Engineer: This site on a bacterial plasmid stabilization system protein mixes greasy helical side chains with charged groups and the polar backbone of a strand. How can a nanobody cover such a surface while making up for the water it displaces?

The target is: MTTYRLSDAAQSDIIEILGWTHATFGAAARKRYEKLLATALRDVAVDPLRAGTNIRAELGEDVRSYHLRYSRERAKSETGLVKNPRHLLLYRALRPGLVGVGRVLHDSMEIERHLPDDYGDITF

The starting nanobody is: EVQLLESGGGLVQAGDSLRLSCAASGRTSSIYSMGWFRQAPGKEREFVAAINLFLGSTYYADSVKGRFTISRDNAKNTVYLQMNSLKPEDTAIYYCAAARQLLLGLGLGEKDFDYWGQGTQVTVSS

The two are predicted to dock like this:
């Protein structure tokens, strides 16, 4: 079974993104973006090497990024889809069946300045 | 450590309403989501409802949509499950659960929750 875990930083990122979306565009927009995020997280957990991912060796061993735009169609709901998502996931495959999500960042950010200390992995 | 204490269970008739409460204590700052599961005799424990404590988003199993409402009281570290139009098939032990991960509604199951209460019995007679 494949799954994901969010670092503390990624959890804060999501809360900030969805809070801002709600305040700026209202509850319906927040719900659409929330579904997009949930879909993208599942997509990278199921296939960490899927189309739309990029190797980010400059950011660390096994680090990859995935832009939310690649999950748009799978995240469509009765209220529509997010037309122009602006965020990416920064993640690693921590081990077979587990993806650690380190950050959720705006695609205009200097990613190297926002690297997490961990990717949500809990010692076993 | 987090402790969860359920209350509000009981015996009611079909069509009645009942409100369950779950009070969280201990290291509650580490909790991002809370929810309710239920288990009827001889069946697997099933998801009922969940709420995201930071965003206020709510999620429901299809079997209870429109009848049950989950809500929170920030001042009391408490979540509630308002159960309306109760049916005999709602009879179960209801468990409060809490998660250290932000839950976004996809694939909610027992594995997503870290802390569990001891359960409170709800019995709905015809």
């Amino acid at each position: 079974m494949t799954t994901y875990r969010l670092s503390d930083a990624a959890q804060s990122d999501i809360i900030e993104i969805l809070g801002w979306t709600h305040a700026t565009f209202g509850a319906a927009a927040r719900k659409r973006y929330e579904k997009l995020l949930a879909t993208a997280l599942r997509d990278v957990a199921v296939d960490p090497l899927r189309a739309g991912t990029n190797i980010r060796a400059e950011l660390g061993e096994d680090v990859r990024s995935y832009h939310l735009r690649y999950s748009r169609e799978r995240a469509k709901s009765e209220t529509g889809l997010v037309k122009n998502p602006r965020h990416l996931l920064l993640y690693r495959a921590l081990r077979p069946g587990l993806v650690g999500v380190g950050r959720v960042l705006h695609d205009s950010m200097e990613i190297e300045r926002h690297l997490p200390d961990d990717y949500g992995d809990i010692t076993f | 450590e987090v402790q969860l204490l359920e209350s509000g269970g009981g015996l009611v008739q079909a069509g009645d309403s009942l409100r369950l409460s779950c009070a969280a204590s201990g290291r509650t700052s580490s909790i991002y989501s809370m929810g309710w599961f239920r288990q009827a005799p001889g069946k697997e424990r099933e998801f009922v409802a969940a709420i995201n404590l930071f965003l206020g988003s709510t999620y429901y199993a299809d079997s209870v949509k429109g009848r049950f409402t989950i809500s929170r009281d920030n001042a009391k570290n408490t979540v509630y499950l308002q159960m309306n139009s109760l049916k005999p098939e709602d009879t179960a032990i209801y468990y409060c659960a809490a998660a250290r991960q932000l839950l976004l509604g996809l694939g909610l199951g027992e594995k997503d929750f870290d802390y569990w209460g001891q359960g409170t019995q709800v019995t709905v007679s015809s």

Analyst: All structures and binding outcomes here are computed predictions, and none has been measured. Numbering runs sequentially along each chain, without an antibody scheme. Residues belong to the binder unless I assign them to the target.

Engineer: Evaluate the effect of K111R on affinity.

Analyst: No discernible effect is predicted. In CDR3, the third binding loop, lysine and arginine both rest against target M1 and carry the same charge. The starting design remains the running best.

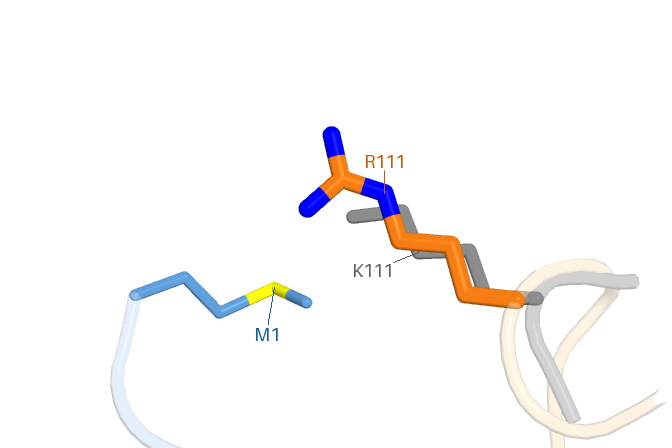
K111R beside target M1, with the old side chain gray, the new one orange and the target blue. These views use one predicted model apiece and draw its polar contacts as dashes; the text follows the consensus of the predictions, so the two can differ.

Engineer: Should I expect Y59S, L102F and K111R together to boost binding?

Analyst: No, expect a steep decline. Serine at 59 in CDR2 loses tyrosine's hydrogen bond to target E34. In CDR3, F102 keeps leucine's contacts and also reaches target L18, R111 still meets target M1, and R100 gains a backbone hydrogen bond to target Q11. The phenyl ring may fit poorly despite its reach, but this mutant cannot assign blame.

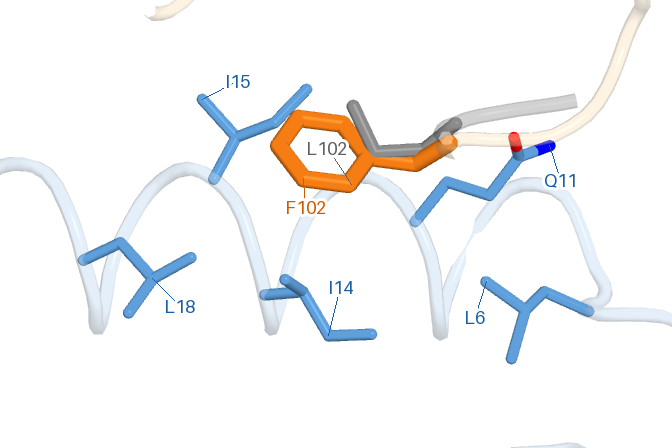
L102F among target L6, Q11, I14, I15 and L18.

Engineer: How does R100Y compare with the running best?

Analyst: It probably underperforms. This CDR3 arginine only grazes target Q11, and tyrosine only grazes target R5 and Q11. Such faint contacts do not explain the decline.

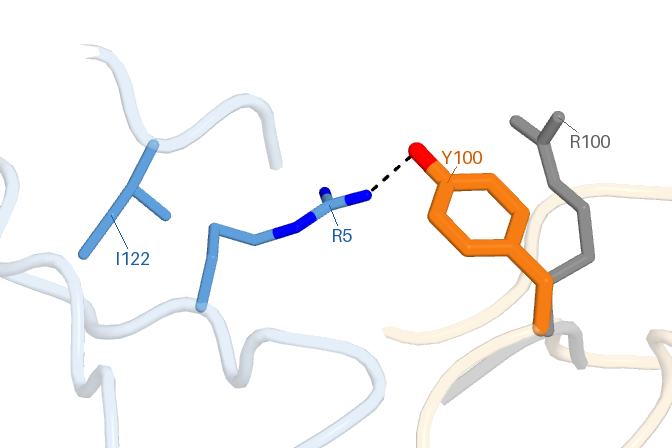
R100Y near target R5 and I122.

Engineer: What does K111D do to affinity?

Analyst: Predicted affinity is about the same. Aspartate leaves target M1, while D114 gains a salt bridge to target R5. Either these changes offset each other or neither matters much.

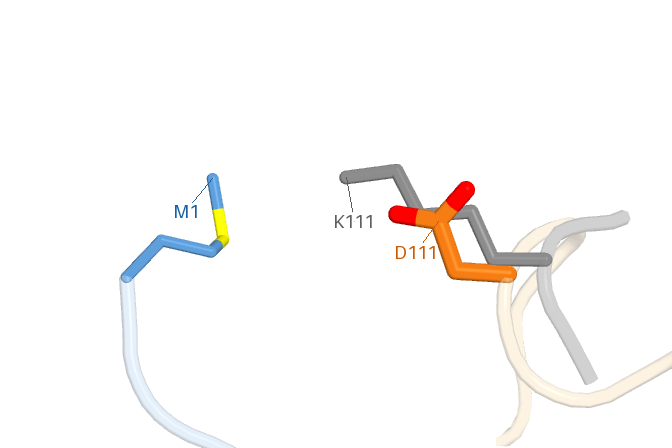
K111D with target M1.

Engineer: Should L55W, R100Q and L102T improve binding?

Analyst: No, expect a decline. In CDR2, W55 extends leucine's contacts with target I15 and L18 to target I14, R30 and E34, hydrogen bonding to the last. The Q100 backbone bonds to target Q11, and D114 pairs with target R5. However, the smaller, more polar T102 stops packing against target I14 and I15. That loss may outweigh the gains, though no replacement is isolated.

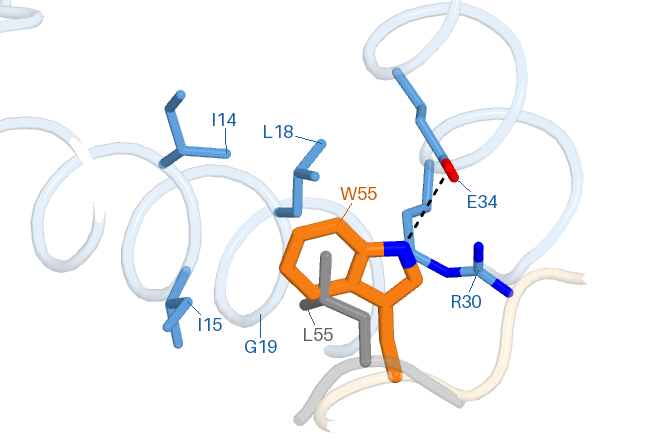
L55W among target I14, I15, L18, R30 and E34.

Engineer: Evaluate L104G against the running best.

Analyst: It probably underperforms by a wide margin. This CDR3 leucine lies against target L37 and A38, and with glycine the binder cannot be placed reliably. Removing the side chain likely costs hydrophobic burial and may loosen the loop.

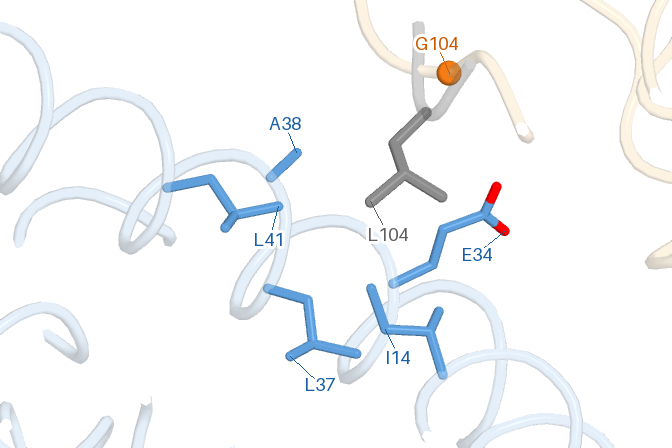
L104G laid onto the earlier pose, with target I14, E34, L37, A38 and L41.

Engineer: What is the effect of L55I on affinity?

Analyst: Predicted affinity increases, making this mutant the running best. Isoleucine touches target I15 and L18 just as leucine does, but branches closer to the backbone. Meanwhile L104 gains contact with target E34, and L102 loses target I15. A subtly better fit against the helix is plausible, though the contacts do not establish it.

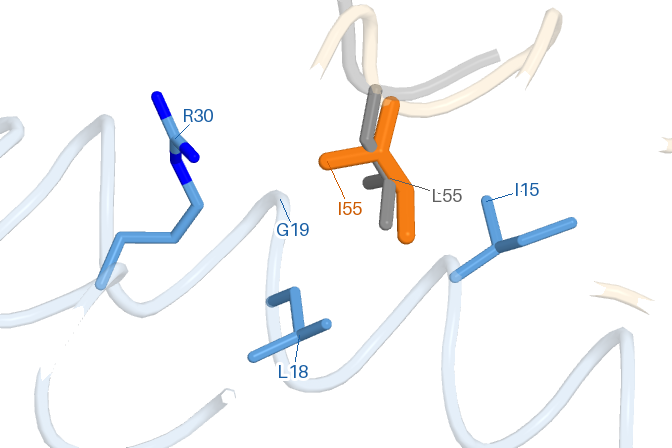
L55I beside target I15, L18, G19 and R30.

Engineer: With I55 kept, should I expect a boost from S57T, R100Y and L104Y?

Analyst: No, expect weaker binding. In CDR2, S57 hydrogen bonds to target R30 and E34, whereas threonine keeps only the latter. Y100 removes a positive charge near target R5 but merely brushes target T3 and Y4. Y104 trades target I14, E34 and L37 for target K35 and R42. The binder also shifts, taking Y32 off target Q11 and I15, perhaps because tyrosine cannot fit leucine's space at 104.

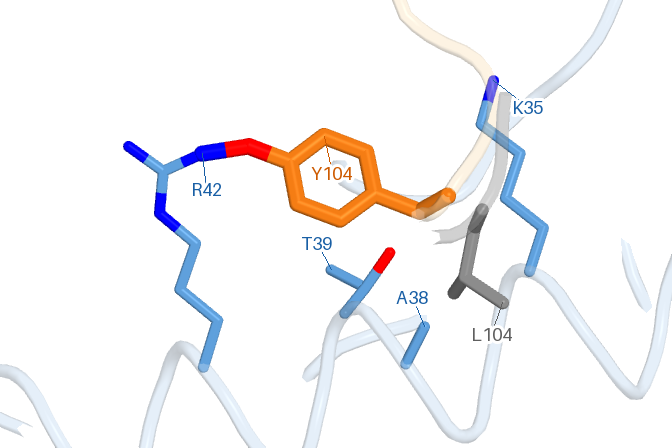
L104Y with target K35, A38, T39 and R42, the old binder laid onto the new pose.

Engineer: How does N52L fare against the running best?

Analyst: It probably outperforms it and is carried forward. This CDR2 asparagine hardly reaches target E34, and leucine has no stable target contact, so the benefit looks indirect. The R100 backbone now bonds to target Q11 and L102 packs against target Q11 and I15, although L104 loses target E34.

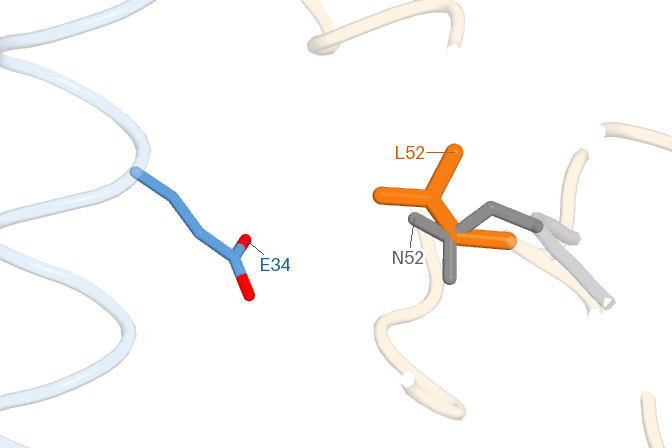
N52L with target E34.

Engineer: Evaluate the combined effect of I55M, R100Y and L106F on affinity.

Analyst: Predicted affinity falls sharply. M55 keeps target L18 but lets go of target I15. In CDR3, F106 gives up leucine's contact with target A38 and only skims target R42, while Y100 preserves the backbone bond to target Q11. Thinner hydrophobic packing is a plausible cause, but the replacements cannot be separated.

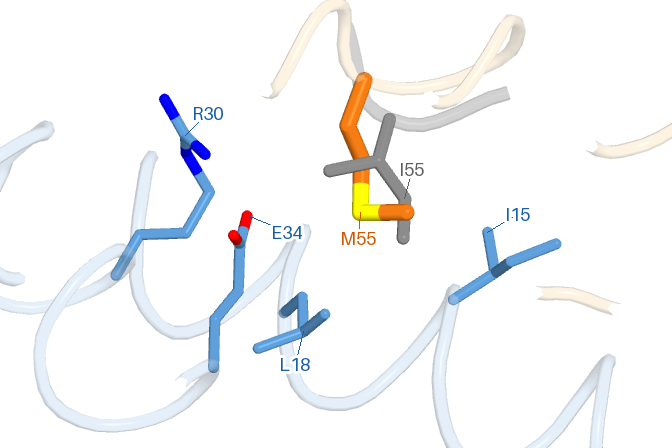
I55M among target I15, L18, R30 and E34.

Engineer: Should I expect F54K to boost binding?

Analyst: No, expect no real change. Both side chains at this CDR2 position lean on target I15. Lysine's hydrocarbon stem may stand in for the ring while its charge stays in water. F54 is retained.

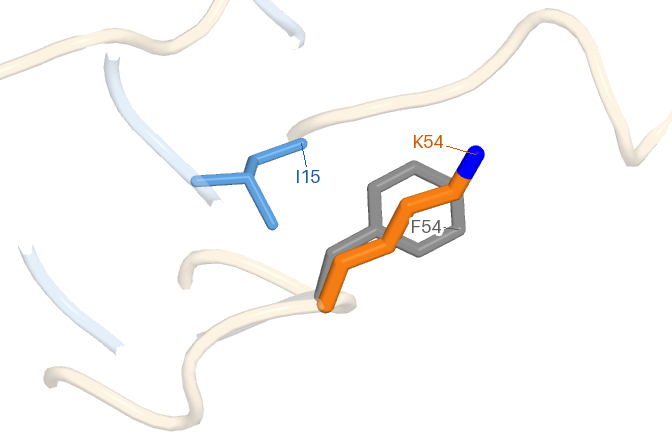
F54K beside target I15.

Engineer: How does K111E compare with the running best?

Analyst: It probably matches it, so K111 stays. Lysine has no lasting target contact in this design, and glutamate scarcely reaches target M1. Tolerance of either charge suggests that this position is peripheral.

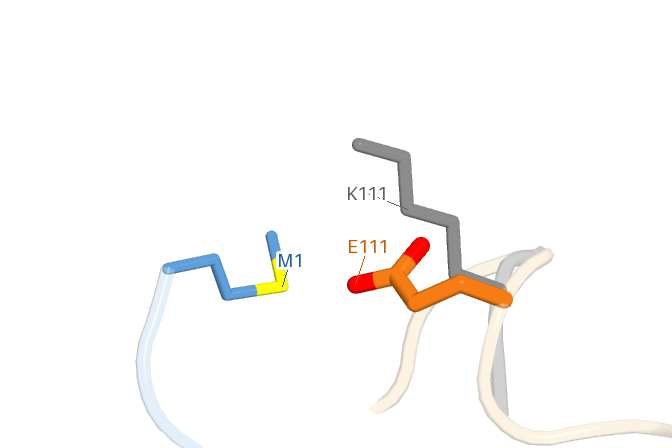
K111E with target M1.

Engineer: What do Y59H, F113Y and D114A do to affinity?

Analyst: Predicted affinity increases, and all three enter the running best. H59 loses the hydrogen bond to target E34, and CDR3 positions 113 and 114 make no persistent target contact before or after. Elsewhere, Q101 stops packing against target L6 but bonds to the backbone of target Y4, and the backbones of L102 and L104 also bond to that tyrosine. The loop may settle better against the strand, though no single replacement can be credited.

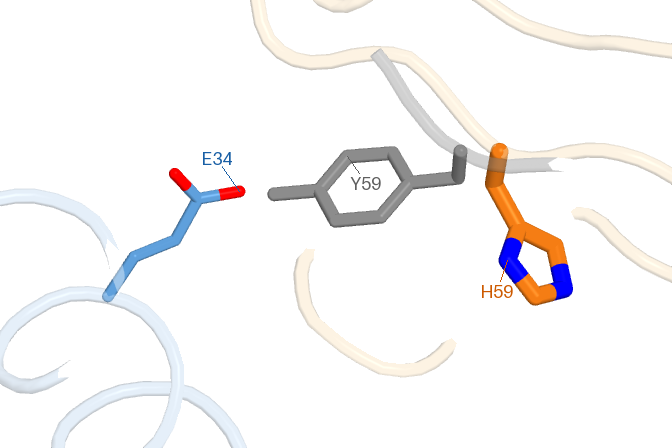
Y59H with target E34.

Engineer: Should Y32K, S57T and L102V strengthen binding?

Analyst: No, expect a large drop. In CDR1, Y32 rests on target Q11 and I15, which lysine hardly reaches. T57 bonds to target R30 but no longer to target E34. The shorter V102 exchanges target I14 for I15, and the CDR3 hydrogen bonds to target Y4 disappear. All three loops lose something, so the cause may be shared.

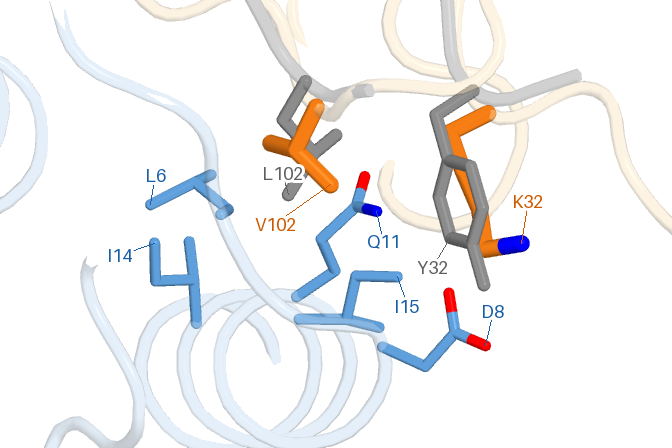
L102V and Y32K among target L6, D8, Q11, I14 and I15.

Engineer: Evaluate Y32R, Q101I and L102F against the running best.

Analyst: This mutant probably falls far short. Its pose is too uncertain for new contacts to be read. Isoleucine lacks the amide with which Q101 bonds to the backbone of target Y4 and L6, arginine may not reproduce the packing of Y32, and phenylalanine may crowd leucine's place against target Q11 and I14. Any of these could contribute.

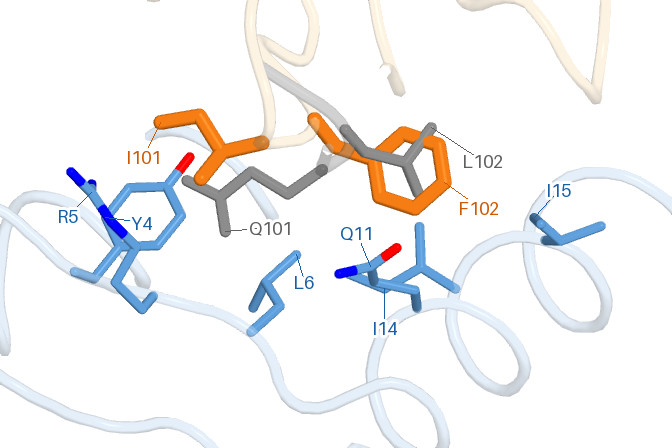
L102F and Q101I with target Y4, R5, L6, Q11, I14 and I15.

Engineer: What is the effect of L104D on affinity?

Analyst: Predicted affinity decreases greatly. Leucine nestles among target I14, E34, A38 and L41, whereas aspartate yields no dependable pose. Burying a carboxylate beside target E34 should be costly, but since glycine also fares badly, losing the hydrophobic side chain is the likely common cause.

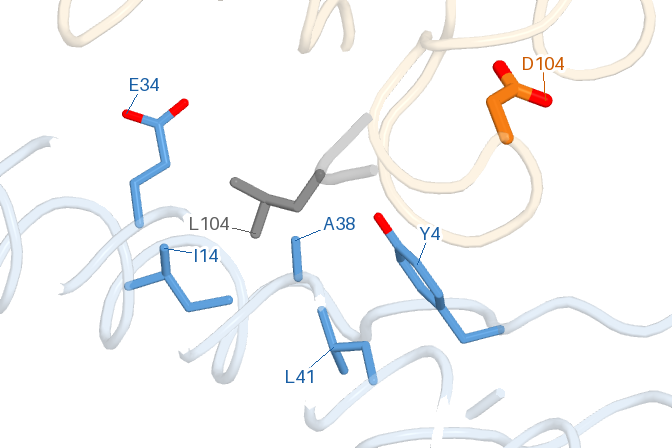
L104D laid onto the earlier pose, with target Y4, I14, E34, A38 and L41.

Engineer: Should I expect a boost from Y32S?

Analyst: No, expect a marked decline. Serine gains a hydrogen bond to target Q11 but loses the ring's packing against target Q11 and I15. A bond that water could equally supply seems poor compensation for that broad contact.

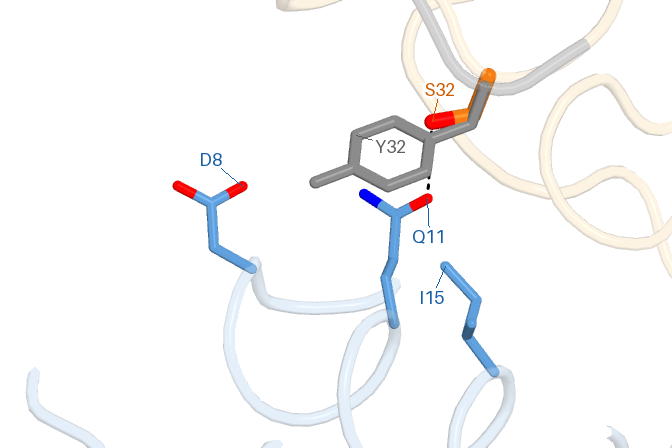
Y32S near target D8, Q11 and I15.

Engineer: How does S57L compare with the running best?

Analyst: It probably does much worse. Leucine touches target R30 and E34 but cannot make serine's hydrogen bonds to them. It likely screens these charges from water without offering a polar partner.

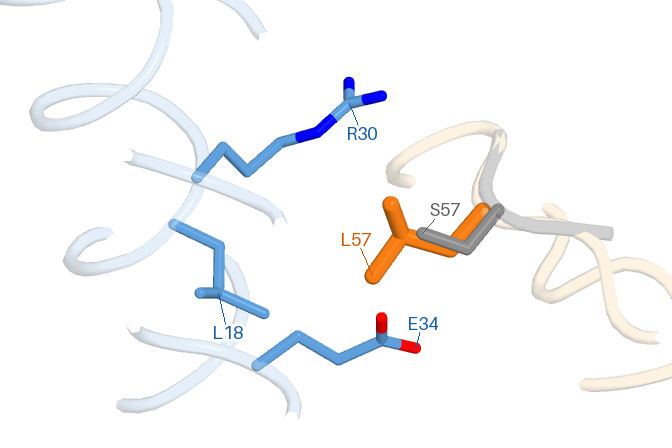
S57L beside target L18, R30 and E34.

Engineer: Which design comes out best overall?

Analyst: The one carrying N52L, L55I, Y59H, F113Y and D114A. It is predicted to bind far better than the start, with a confidently modelled interface.

Its sequence is: EVQLLESGGGLVQAGDSLRLSCAASGRTSSIYSMGWFRQAPGKEREFVAAILLFIGSTHYADSVKGRFTISRDNAKNTVYLQMNSLKPEDTAIYYCAAARQLLLGLGLGEKDYAYWGQGTQVTVSS

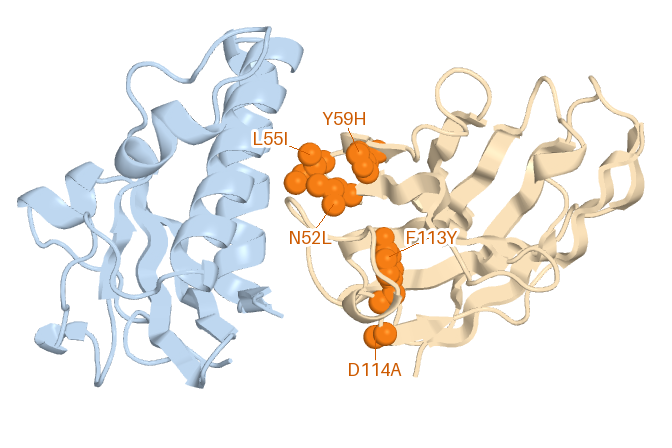
The whole final complex, with the target pale blue, the binder pale orange and side chains that differ from the start as orange spheres.

Engineer: What does this target want from a binder?

Analyst: The predictions favor well-fitted hydrophobic side chains against the helices: a tyrosine at 32 over target Q11 and I15, isoleucine at 55 against target I15 and L18, and leucines at 102 and 104 around target I14. They also favor a small hydroxyl at 57 for target R30 and E34, and hydrogen bonds from Q101 and the CDR3 backbone to target Y4, L6 and Q11. The case for Q101 and L102 rests on contacts and combined mutants.

Position 54 tolerates lysine and 111 takes either charge, while residues with no direct contact, such as L52, can still help. Avoid stripping or charging 104, shrinking 32, or making 57 greasy. Be wary of tyrosine at 100 and of bulky rings at 55, 102 and 104, since touching more of the target does not reliably improve predicted binding.